# Binder changes against a DUF2229 domain-containing protein

The target is a DUF2229 domain-containing protein from Bacillota.

Target sequence: MNVMWDIIPIGIKINFFYTNKGLDDMVKIGIPRALFYYYYYPLWREFFQNVGMEVILSPETNKEILDNGIKATLSEACLPVKVFFGHVIALADQVDYLFVPRITKVEPKAYICPKFMGLPDMLRARLHNLPHLIDTVVDTSSDGNSTQCWTDYLQEVGSMWTNNKHLVDSSIVAALQEQNRFKQHLLDGILLPDAIEGTVIPEVAAASHPQQTIQIGVLGHPYNLYDPYISMNLFKKLYSLGASVVTPESLAENDIAKKAGMLPKRIFWTLGKRMIGSALNFLENKQLDGLIYLTSFGCGPESLVEELVVRWTKKQDRIPLMMLTIDEHTGEAGIITRLEAFTEMIKRRHKA

Starting minibinder: MSRKEKRRLKKMFLDEIEEIIDEAYDILIDLADDEDVKKEIKEEYESFKKYLKKVRKSKNTDILDNIEVYYKLNRVIREMVKLL

Every structure and outcome here is a computational prediction, with no binding measured.

## Y70K/Y71W

Binder Y70 lies against target C113, P114 and K115, hydrogen bonding to K115, while binder Y71 meets target E76. Replacing both makes no appreciable predicted difference, and the starting design stays. K70 keeps target P114 and K115 but loses C113 and the hydrogen bond; W71 reaches target L74 as well as E76. The two effects may offset each other.

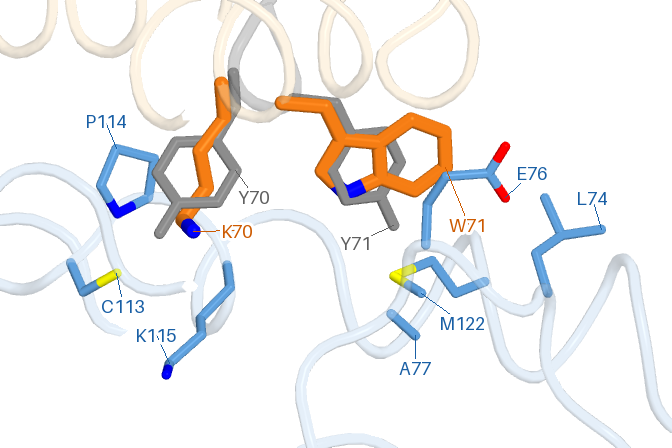
Y70K/Y71W near target E76, P114 and K115, with old side chains gray, new ones orange and target residues blue. Dashes in these pictures mark polar contacts in a single prediction; the discussion ignores those that don't recur across predictions.

## E16L/I27F

In the binder's first helix, E16 rests on target P114 and I27 on target I267, L304 and L308. This mutant is a predicted loss and is dropped. L16 shifts to target Y111, F27 trades target I267 for K265, and binder R8 loses its salt bridge to target D139. The ring may fit this hydrophobic patch less well than isoleucine, though either change could be responsible.

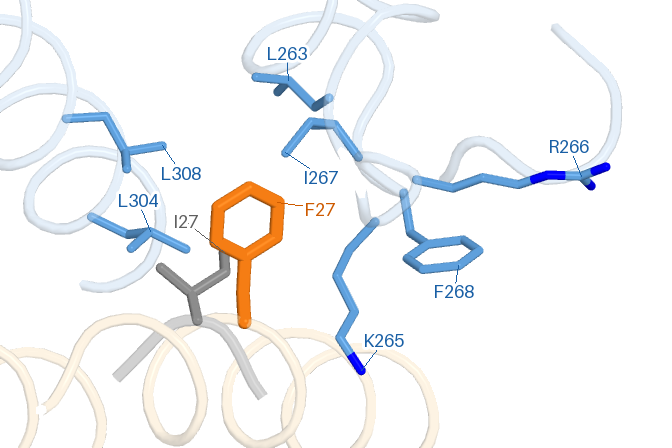
I27F beside target K265, I267, L304 and L308.

## R78N/V81L

Late in the third helix, binder R78 lies along target F297 and G300, and binder V81 touches target L304 and E307. The pair brings a predicted gain and becomes the best design so far. N78 only grazes the target, while L81 adds target S303 to valine's contacts. Elsewhere, binder E19 gains a hydrogen bond to target T270. Leucine's reach may fill the site better, or shedding a long arginine may ease the fit.

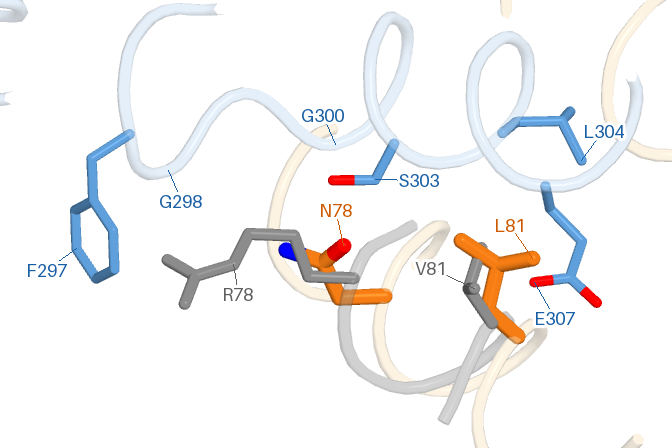
R78N/V81L with target F297, G300, S303, L304 and E307.

## E23L/I77A

Binder E23 sits against target I267, T270 and L271, hydrogen bonding to T270 and to the backbone of both T270 and L271. Binder I77 covers target G300 and P301. A predicted loss follows, so neither change is kept. L23 touches only target F268 and cannot form those hydrogen bonds, while the small A77 loses target P301. Both are plausible costs, and this mutant cannot separate them.

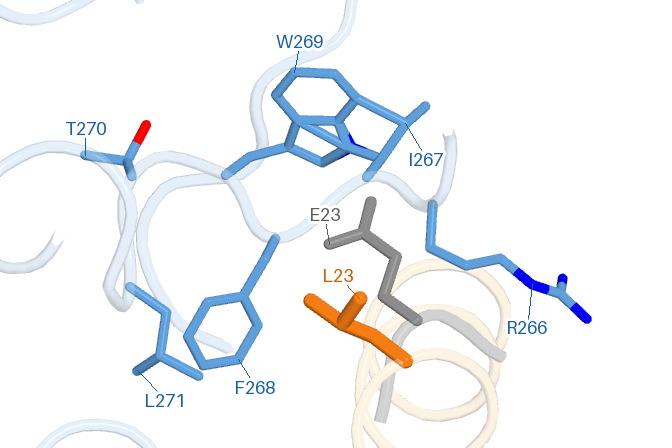
E23L beside target I267, F268, T270 and L271.

## E19N/Y71D

Binder E19 forms a salt bridge with target K105 and a hydrogen bond with T270; binder Y71 now only brushes target E76, A77 and K115. The prediction holds level, and the mutant is set aside. N19 still touches target T270 without either bond, while D71 pairs with target K115. One salt bridge may replace another, or both may matter little.

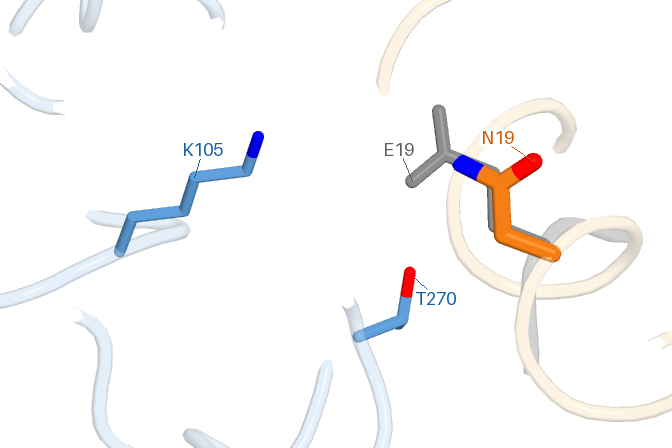
E19N with target K105 and T270.

## M12Q/I77L

Binder M12 contacts target T104 and V137, and binder I77 covers target G300 and P301. With no clear predicted gain or loss, the best design so far stands. Q12 makes only glancing contact, suggesting that methionine's packing is dispensable. L77 retains both of isoleucine's partners, as suits a hydrophobic side chain of equal size.

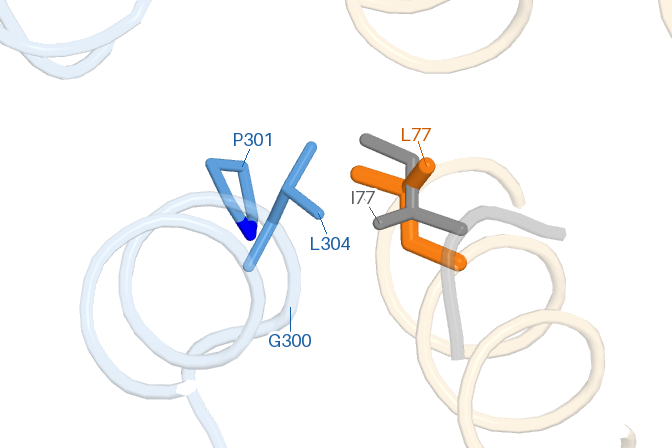
I77L against target G300, P301 and L304.

## D26E/Y71D

Binder D26 has a salt bridge to target R266, and binder Y71 lightly touches target E76, A77 and K115. The predicted outcome is essentially unchanged, and neither change is adopted. E26 loses its bridge and just skims target I267, while D71 again pairs with target K115. That new charge pair has yet to bring a net benefit with either companion change.

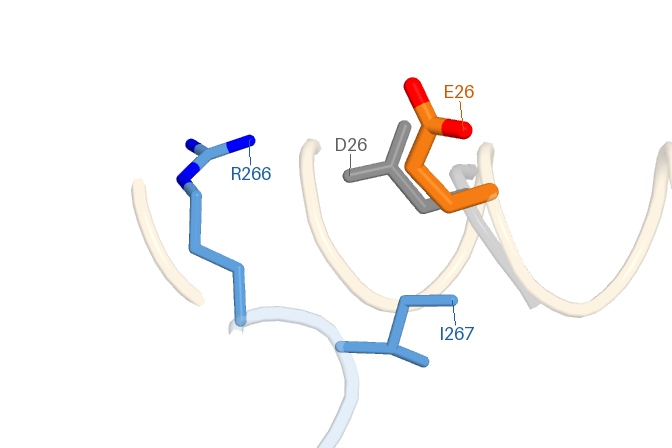
D26E near target R266 and I267.

## I63M/N74S

On the third helix, binder I63 meets target D121, while binder N74 touches target C299 and hydrogen bonds to the backbone of G300. The result is a predicted gain, and this mutant takes over as the best design so far. M63 reaches target G118 as well as D121. S74 keeps the backbone bond, and binder Y70 takes up the contact with target C299. Flexible methionine and compact serine may let the helix settle closer to these target glycines, though neither change is tested alone.

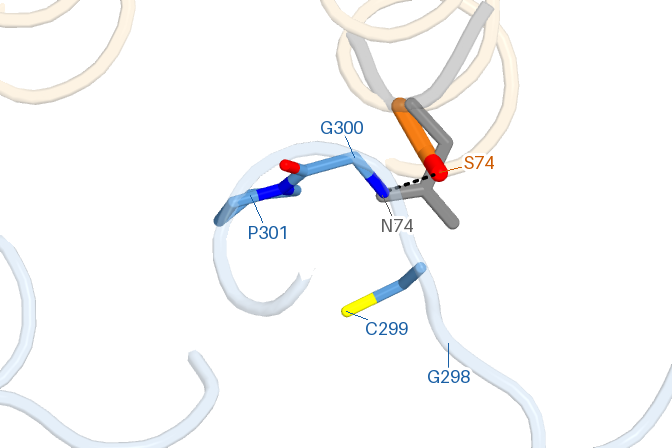
N74S beside target G298, C299, G300 and P301.

## A24L/I27W

Binder A24 is just within reach of target L304, and binder I27 nestles among target F268, L304 and L308. Enlarging both produces a large predicted loss, and the mutant is discarded. L24 meets target W269, P301 and L304, and W27 spreads to target L263, P264, K265 and I267. Meanwhile binder L28 loses target L304, and binder Y70 loses target C113 and C299. The added bulk probably displaces the binder, consistent with the I27F mutant, although L24 may contribute.

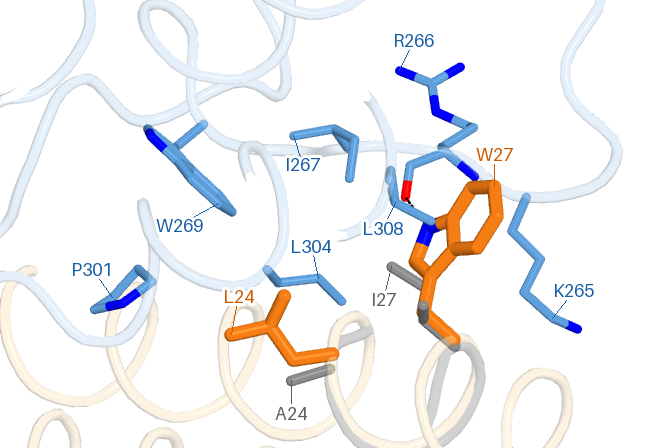
A24L/I27W among target K265, I267, W269, P301, L304 and L308.

## L28I/K82A

Binder L28 leans on target L304, whereas binder K82 has no lasting target contact. The mutant is predicted to be on a par with the best design so far, which remains. I28 still meets target L304 and A82 stays clear, so the interface probably changes little.

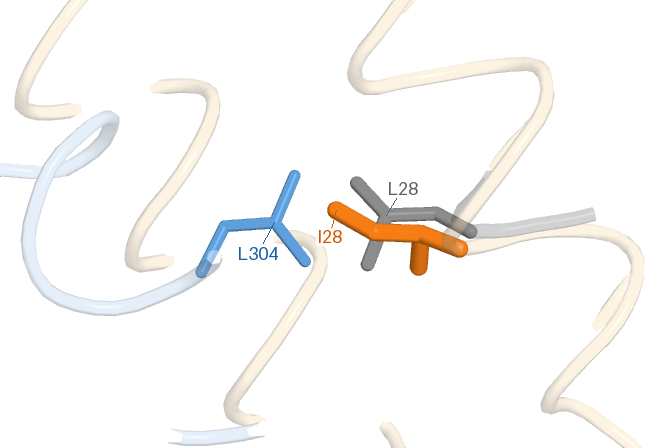
L28I next to target L304.

## E19N/L28I

In the best design so far, binder E19 rests against target Y111 and binder L28 against target L304. Again the prediction scarcely moves, and nothing is carried forward. N19 turns to target T270, and I28 keeps target L304. Both E19N mutants suggest that this position can do without its charge.

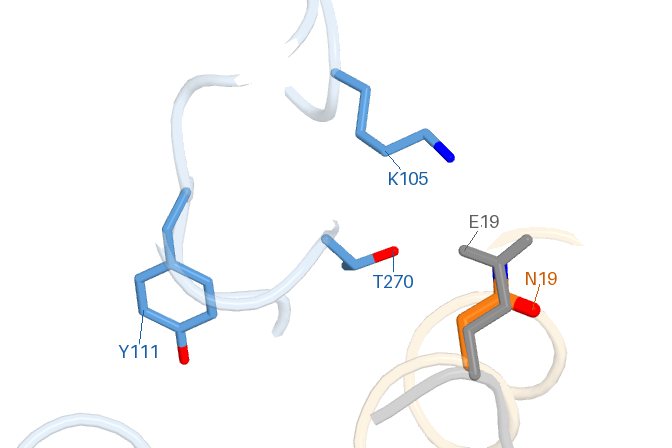
E19N among target K105, Y111 and T270.

## D26E/D62S

Binder D26 now lies against target I267, while D62, in a binder loop, makes no persistent target contact. The changes are neutral in the prediction and are left out. E26 grazes target K265 and S62 remains off the interface. The shifting partners of binder position 26 suggest a peripheral role.

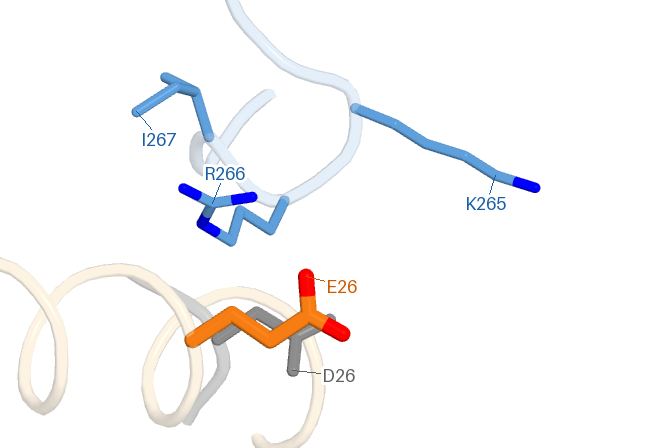
D26E with target K265, R266 and I267.

## R8A/L31I

Binder R8 forms a salt bridge with target D139, and binder L31 touches target L308 and R311. Neither a predicted gain nor a loss emerges, so the best design so far is retained. A8 gives up the bridge and I31 keeps only target R311, while binder E16 pairs with target K105. The lost contacts may be minor, or the new pair may compensate.

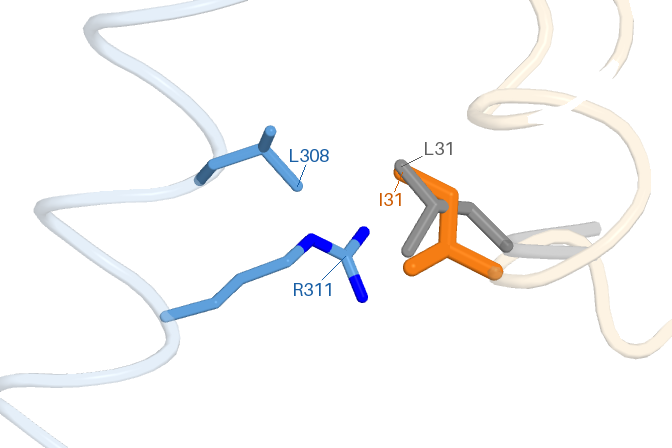
L31I beside target L308 and R311.

## R56Q/K82A

Neither binder R56, in the second helix, nor binder K82 consistently touches the target. Removing both charges leaves the prediction about even, and the mutant is not kept. Q56 and A82 also stay off the target, which likely explains the indifference.

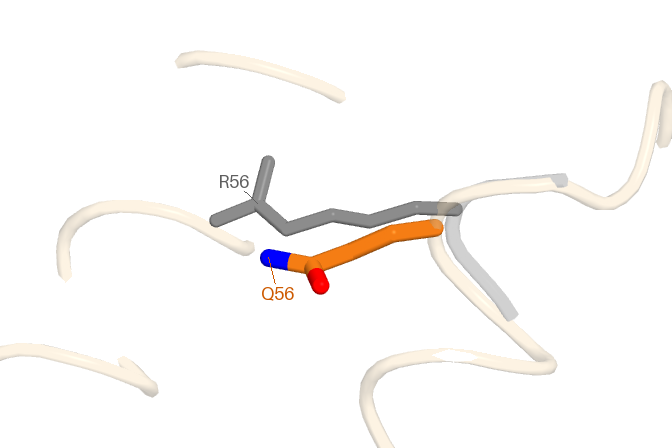
R56Q, with no target residue close enough to draw.

## I29M/L73M

Binder I29 has no regular target partner, and binder L73 only brushes target P301. The predicted result is a tie, leaving the best design so far in place. M29 stays away, while M73 sits more firmly on target P301. That contact may add little because binder I20, Y70 and I77 already surround the proline.

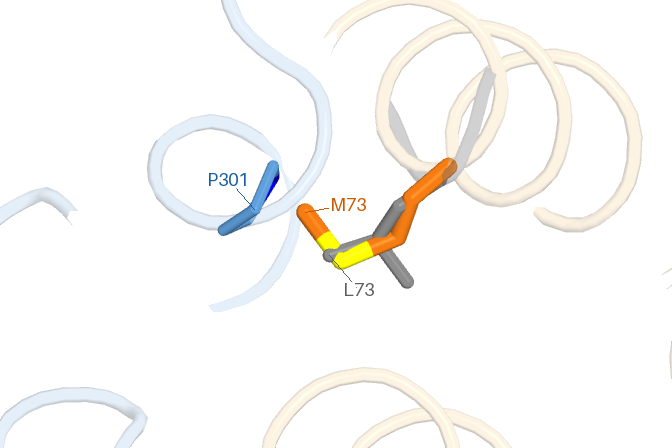
L73M next to target P301.

## The design with I63M/N74S/R78N/V81L

The best design overall carries these four changes, all in the third helix. It is a predicted gain over the start, with a confidently modelled interface.

Final sequence: MSRKEKRRLKKMFLDEIEEIIDEAYDILIDLADDEDVKKEIKEEYESFKKYLKKVRKSKNTDMLDNIEVYYKLSRVINEMLKLL

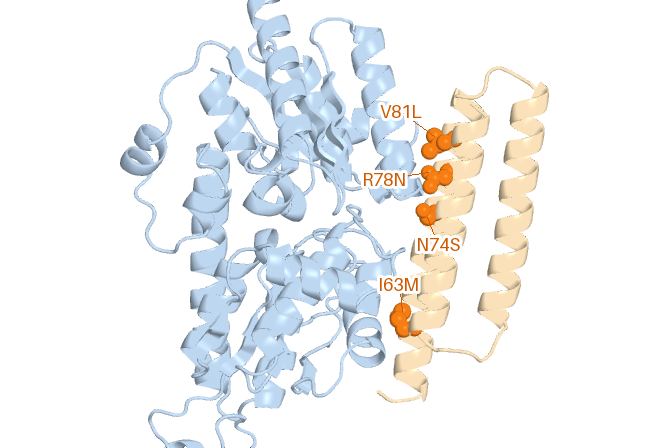
The final complex, with the target pale blue, the binder pale orange and the changed side chains as orange spheres.

## What the target wants

The predictions favor hydrophobic packing from the binder's first and third helices. Binder F13, I17, I20 and Y70 gather around target P114, with L64 and I67 against target M122; of these binder residues, only Y70 is varied. Binder I27, L28, L31 and L81 cover the target's L304 and L308 helix, where medium aliphatic side chains appear to suit. At binder 77, isoleucine or leucine covers target P301.

Polar anchors worth preserving are binder E23, bonded to target T270 and L271, and a small hydrogen bond donor at binder 74 facing target G300. The favored pairs are M63 with S74 and N78 with L81, with individual credit unresolved.

The predictions argue against aromatic bulk at binder 27, especially with a larger residue at 24, and against removing E23's hydrogen bonds while shrinking 77. Swapping peripheral salt bridges or changing residues off the interface shows no predicted benefit.